Side-chain edits in a minibinder against GbpR

A phenylalanine on a β-strand, with a histidine two residues along, marks the site studied here on the HTH-type transcriptional regulator GbpR of Variovorax paradoxus. All structures are modelled, so every effect on binding should be read as a prediction and not a measurement.

The target sequence, possibly a single domain: MDQPEADQLRVVVGALPNMAGELLPEAVARLHAAYPSMRVRVVSGTNAQLMTQLRQGEIDLVLGRLAQASAMADLAFEHLYSEPLRLVVRPGHPLAARRKPSLDALAAYPLVLPVSGTLIRHTADAFLIAQGLALPNQLVEATDTSFAVGLLQRSEAVWFAPQGAVEGLLASGELKRVAIDTANTEGPVGLTVRRTVEHSEGARLLIEEIRGIVRQRKG

The starting 65-residue minibinder: GLRVRRLRRGVVADLDGELWFVDVVVATDEDDDDEDNARVFAFFEPAPADAEVSDLTQQNVLRPR

The predicted pose of the binder on its target:
């Protein structure tokens, strides 16, 4: 029986744009504390790009919110937890000070949404439609967190963002949440892997760190 | 080894305007009695456009009803 390449642990992880703020950085930090020589590559891209790379074996796993079902053929999704979208703004925004802002008040401000054609955008649209809101004239579609934060800090724009993208920024006070109940925007977050391939040791170790963090957050 | 329980078999869900058969399984390591370590997996296949749709959405398809 052939020996595998000795002792070189490596993992390539795809991170969907709305995922990388807290969970994956923490998992990688723990992984490196335990395995200082582990080689980790983090790859970003669209759902379609990452799932293609996953099928081709170029990456070992994808972490993020569930992709559209058309992208999931021959893949498996392991559910880890669920999270809502949040309406967020710069500190000092007029909506941040209001205890019960009406959804009608959103119409006065530019709106940043996920890009059309994604499951997460469908969720955002369904929320707005259910509340009787038309899309505002000043609409920005973005997936990049750094861009969205930059725009929010320079304007009165409101960003309808996945919680994982902004939870750290809310905790630090760099962004403020608009006090509107968005619980019905909850969607699943997890690991997407090839159905028929055993994980490499590096992938297995990273996955266990991710699961461990999620369990700690629940308990 | 893993103990596997099927939570959903071939349920039709509307995910982002497309109909899919969804299988959901729960796997628990038989060597680990901690139920908090249960792992939930989903698998997807296209469904016909005229399939009878459940009331399941992305919010609840991975959870007990």

The binder's third strand pairs with the target's, with backbone hydrogen bonds from Val40 to target His79 and from Ala42 to target Phe77. On that binder strand, Arg39 and Glu45 form salt bridges with target Glu78 and Arg195, respectively, while Phe41, Phe43 and Phe44 supply nonpolar contact. Each design is made from, and compared with, the best so far, called the reference.

The first design, V61L, is computed to be favorable and becomes the reference. Neither valine nor leucine at this loop position stays in touch with the target. Elsewhere, binder Gln59 settles against target Asn184, and binder Asp16 stops leaning on target Leu119 and His122. These contacts do not readily explain the gain.

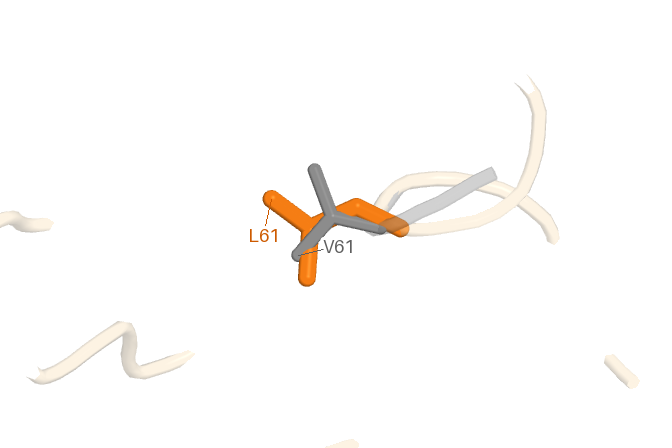
V61L, with the old side chain gray and the new one orange; target residues, blue in close-ups, are too distant to appear. Throughout, dashed lines are the polar contacts of just the one model drawn; some don't hold up in repeat predictions, and the text doesn't count them.

The second design, V40A, is predicted to be harmful and is dropped. Alanine preserves the strand's backbone hydrogen bond to target His79 but loses valine's side-chain contact with it. Alanine's lower preference for strands may also contribute.

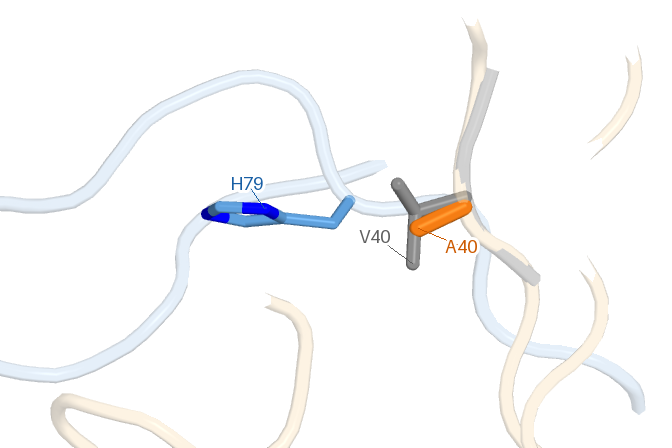
V40A beside target His79.

R39W, the third design, is computed to be strongly unfavorable. Binder Arg39 lies against target Glu78 and Arg211, whereas the tryptophan variant cannot be placed reliably on the target. A flexible, positive side chain probably suits the acidic Glu78 better than a bulky ring does, despite the like charge of Arg211.

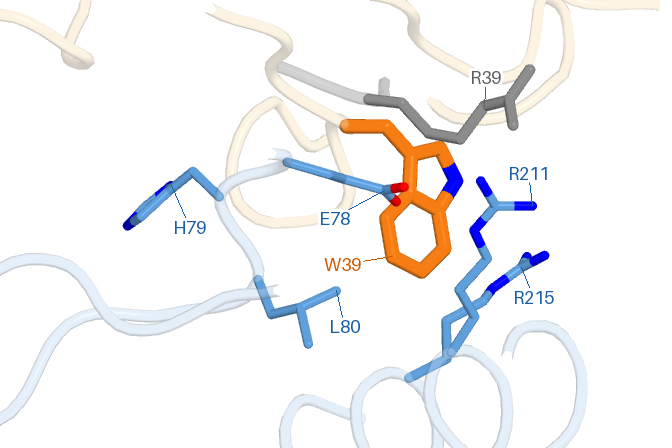
R39W among target Glu78, His79, Arg211 and Arg215.

The fourth design carries L15F/E45D and is predicted to be harmful. Binder Leu15, in a loop, grazes target Ala69, Leu119 and His122, while phenylalanine rests on Ala69 alone. Binder Asp45 retains both glutamate's salt bridge to target Arg195 and its proximity to the negative target Asp74. The contacts show no clear cause, and neither edit is retained.

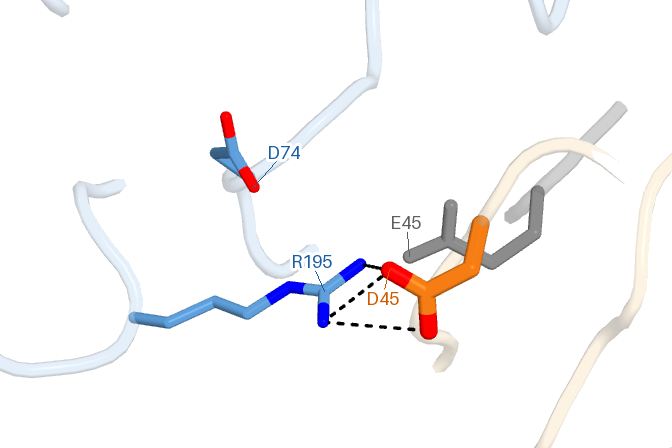
E45D with target Asp74 and Arg195.

For the fifth design, G17W/R39H/F43A/Q59M, the computed effect is highly unfavorable. No dependable binding arrangement emerges. In the reference, binder Gly17 on the second strand skims target His122, Arg39 meets target Glu78 and Arg211, Phe43 covers target Ala76 and Arg195, and Gln59 hydrogen-bonds to the backbone of target Asn184. Disturbing any of these could contribute.

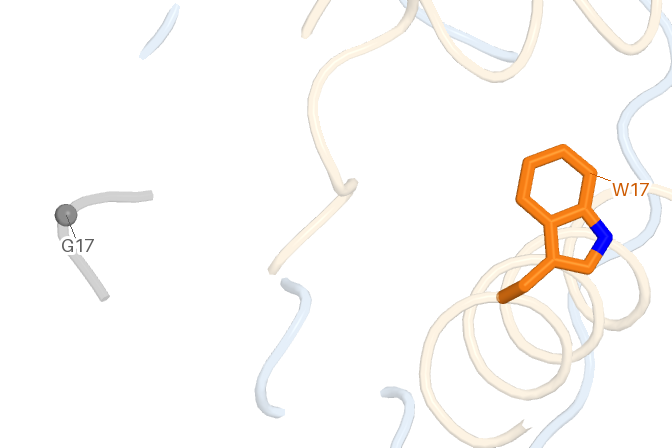
G17W, with the variant overlaid on the reference pose and no target residue near enough to draw.

The sixth design, D36H/F44Y, is predicted to be very harmful. The binder's position on the target becomes uncertain. Its loop residue Asp36 has no lasting contact in the reference, but Phe44 sits against target Leu66 and Met72. Tyrosine's hydroxyl may be costly to bury in that nonpolar patch, although an effect of D36H cannot be excluded.

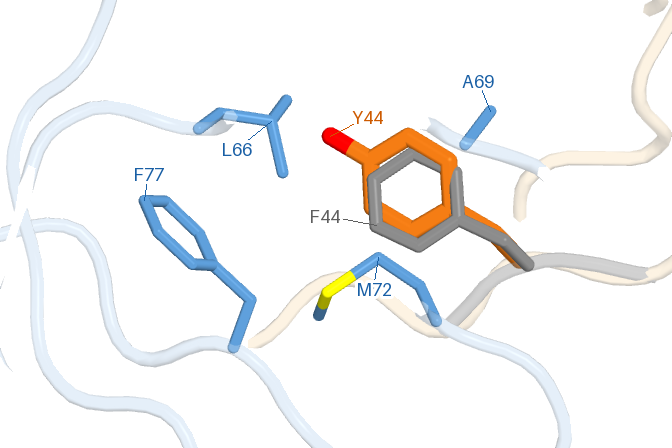
F44Y overlaid on the reference pose, near target Leu66, Ala69, Met72 and Phe77.

Q59A/L62S, the seventh design, is computed to be neutral, so the reference stands. In the binder's C-terminal loop, Ala59 gives up the hydrogen bond to target Asn184, and Ser62 only brushes target His79 and Ser82, where leucine lay against Phe77, His79 and Pro188. The binder shifts and loses its Glu45 salt bridge, but its Asp14 reaches target Gln68 and Ala69, which may compensate.

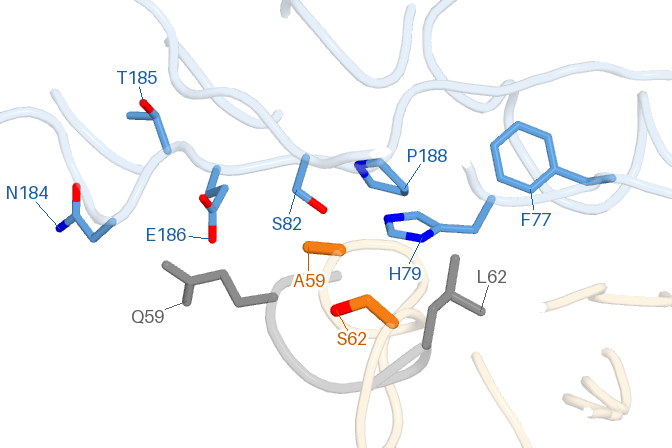
Q59A/L62S with target Phe77, His79, Ser82, Asn184, Glu186 and Pro188.

The eighth design combines D36P/R39K/A42L/L62E and is predicted to be harmless, without displacing the reference. Binder Pro36 stays out of steady contact, Lys39 reproduces arginine's contacts, and Leu42 adds side-chain contact with target Phe77 while keeping the backbone bond. Binder Glu62 exchanges target Phe77 and Pro188 for a hydrogen bond to Ser82, close to the negative Glu186. Gains and costs plausibly cancel.

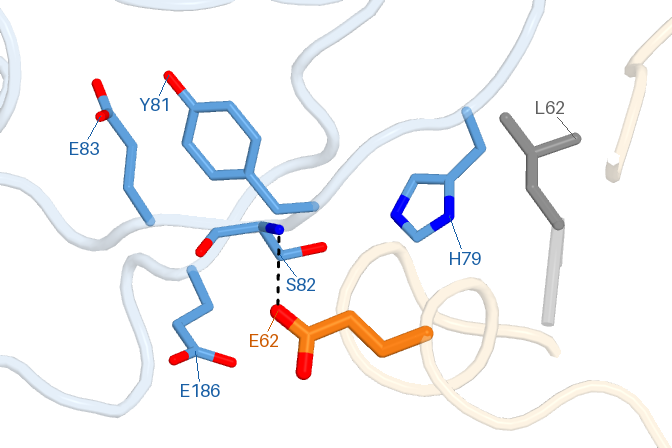
L62E, with the reference overlaid on the new pose, near target His79, Ser82 and Glu186.

With F43M/F44M, the ninth design, predicted binding is essentially unchanged, and the reference stays. Binder Met43 covers target Ala76 and Arg195 as phenylalanine did. Met44 keeps target Leu66 and Met72, adding Ala69 and a backbone hydrogen bond to Arg195. Both positions appear to accept a sizeable nonpolar side chain without a ring.

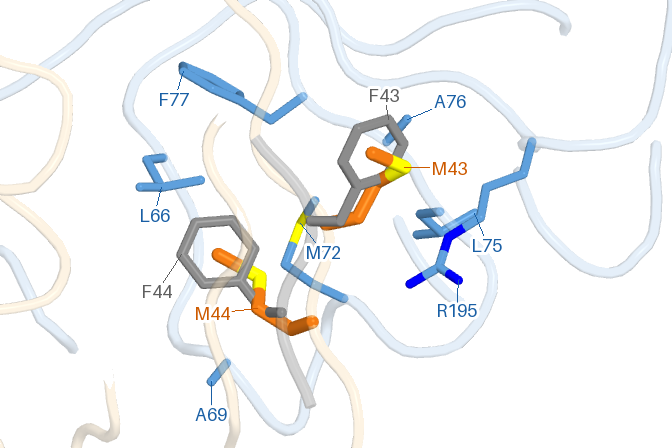
F43M/F44M against target Leu66, Ala69, Met72, Ala76 and Arg195.

The tenth design, L62Y, is predicted to be harmless but is not adopted. Tyrosine meets target Phe77, His79 and Pro188, just as leucine does. The binder moves, gaining hydrogen bonds from Asp14 to target Ser70 and losing the one from Gln58 to target Thr123. The patch seems able to accommodate a ring.

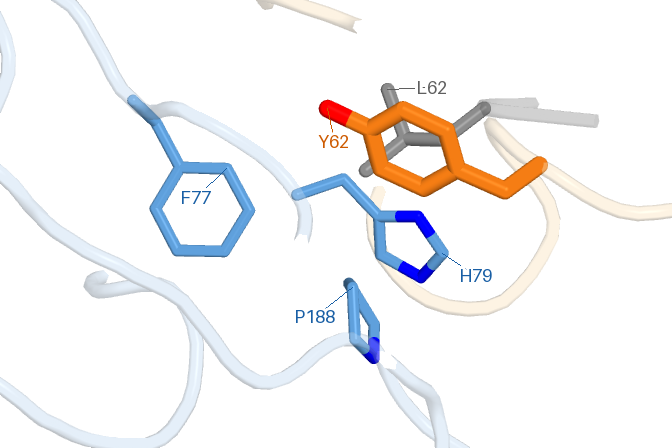
L62Y beside target Phe77, His79 and Pro188.

In the eleventh design, F43S/L62M is computed to be unfavorable and is set aside. Binder Ser43 merely grazes target Leu75 and Arg195, forfeiting phenylalanine's cover of Ala76 and Arg195. Met62 holds target Phe77 and His79 but loses Pro188. Because position 62 has tolerated varied replacements, lost bulk at 43 is the likelier cause, though it is not isolated.

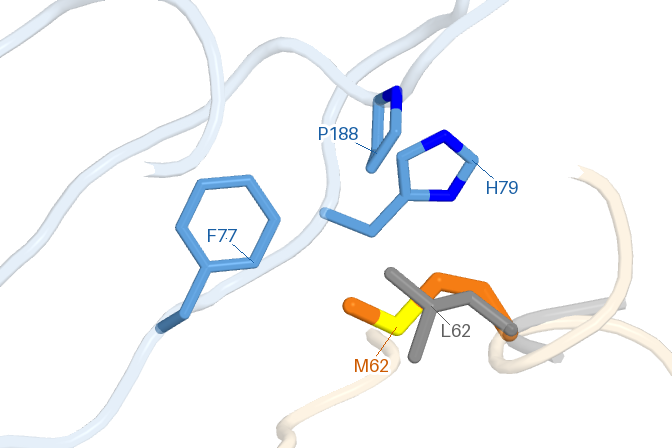
L62M with target Phe77, His79 and Pro188.

The twelfth design, Q59N, is predicted to be helpful and becomes the reference. Glutamine reaches target Asn184 and Glu186; the shorter asparagine instead hydrogen-bonds to target Thr123, taking over from binder Gln58, and rests on target Gly187. Binder Leu15 gains contact with target Thr118 and His122, and binder Asp14 bonds to target Ser70. The shorter amide may let the binder seat more closely.

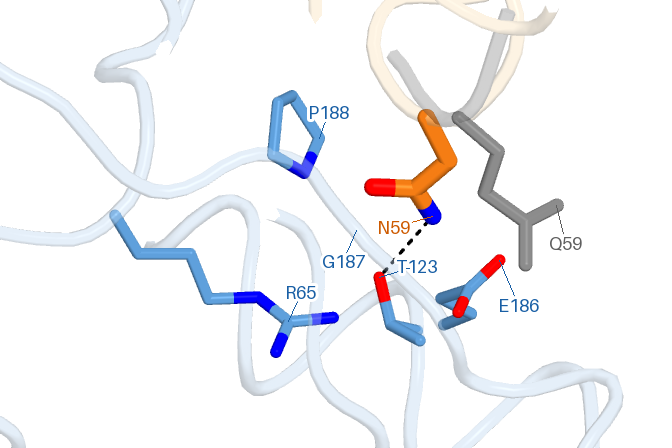
Q59N, with the reference overlaid on the new pose, near target Thr123, Glu186 and Gly187.

E45D/L62F, the thirteenth design, is computed to be favorable, and both edits pass into the reference. Binder Asp45 maintains the salt bridge to target Arg195, and Phe62 takes over leucine's contacts with target Phe77, His79 and Pro188. A phenyl ring may fit these cyclic side chains well. However, neither edit is tested alone, and on the previous reference tyrosine gave no gain and E45D belonged to an unfavorable pair.

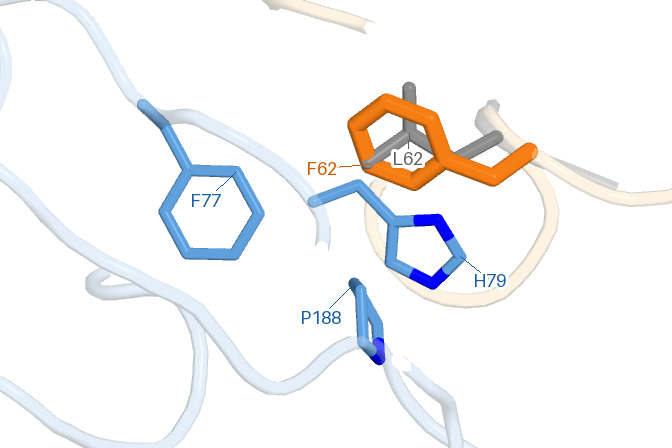
L62F beside target Phe77, His79 and Pro188.

The fourteenth design, R9A, makes no appreciable computed difference and is left out. Neither side chain at this first-strand position engages the target consistently, which fits the neutral result.

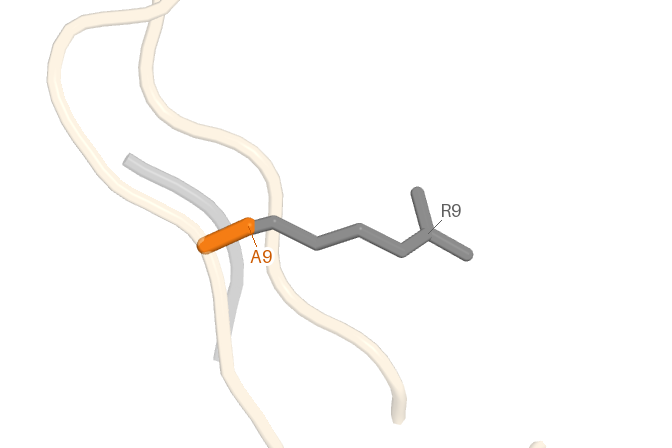
R9A, with no target residue close enough to show.

For the fifteenth design, R39Y/F44V, the predicted effect is harmful, and the reference remains. Binder Tyr39 still touches target Arg211 but loses Glu78, with which arginine forms a salt bridge in this reference. Val44 keeps target Ala69, Met72 and the backbone bond to Arg195, yet no longer reaches Leu66. Lost charge, shorter reach or both could be responsible.

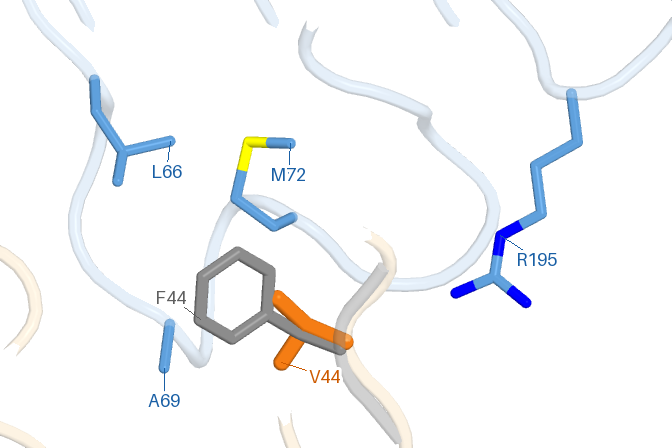
F44V near target Leu66, Ala69, Met72 and Arg195.

The sixteenth design, A13E/E18R/D29P/E35P, is computed to be favorable and becomes the reference. These positions, in the binder's first two strands and a loop, have no persistent target contact before or after. Binder Leu15 gains a backbone hydrogen bond to target Gln68 and leaves Leu119. Prolines might stiffen the fold and the new charges might stabilize it, but the contacts leave the gain unexplained.

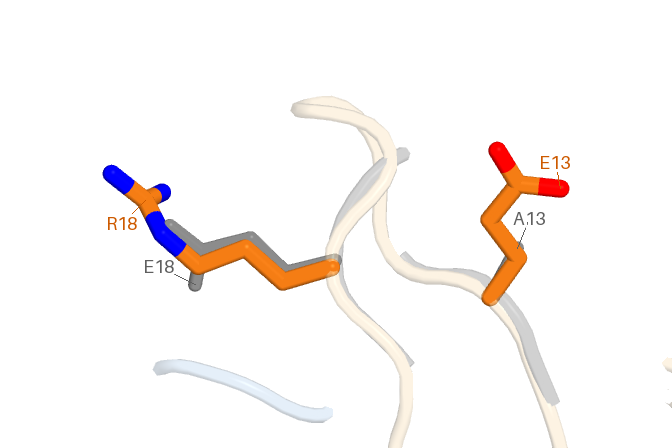
A13E/E18R, with no target residue near enough to draw.

This design is the best overall, with predicted binding far better than that of the start. It carries A13E/E18R/D29P/E35P/E45D/Q59N/V61L/L62F.

Its sequence: GLRVRRLRRGVVEDLDGRLWFVDVVVATPEDDDDPDNARVFAFFDPAPADAEVSDLTQNNLFRPR

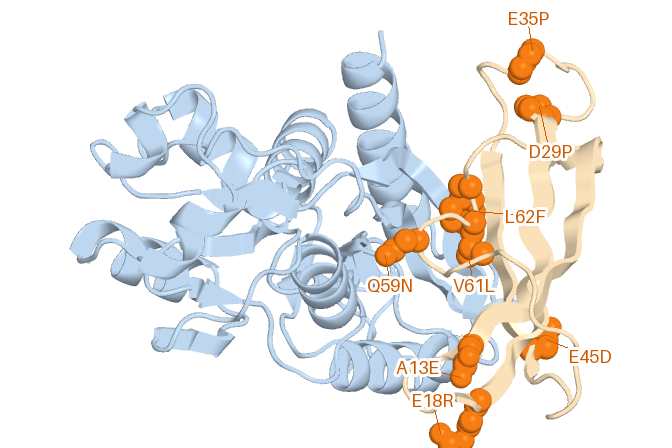
The whole final complex, with the target pale blue, the binder pale orange and side chains that differ from the start as orange spheres.

The predictions favor a binder strand paired through positions 40 and 42 with the backbone of target His79 and Phe77, with valine preferred over alanine at 40. They favor a long, positive side chain at 39 beside target Glu78, and phenylalanine or methionine at 43 and 44, over target Ala76 and Arg195 and against target Leu66 and Met72, respectively. Either acidic residue at 45 can pair with target Arg195. In the binder's C-terminal loop, they favor asparagine at 59, facing target Thr123, and leucine at 61 despite its lack of steady contact. Position 62 is tolerant, with phenylalanine in the best design.

The predictions argue against tryptophan at binder position 39. With less certainty, because those edits came in combinations, they also argue against other rings at 39, small residues at 43, and tyrosine or valine at 44.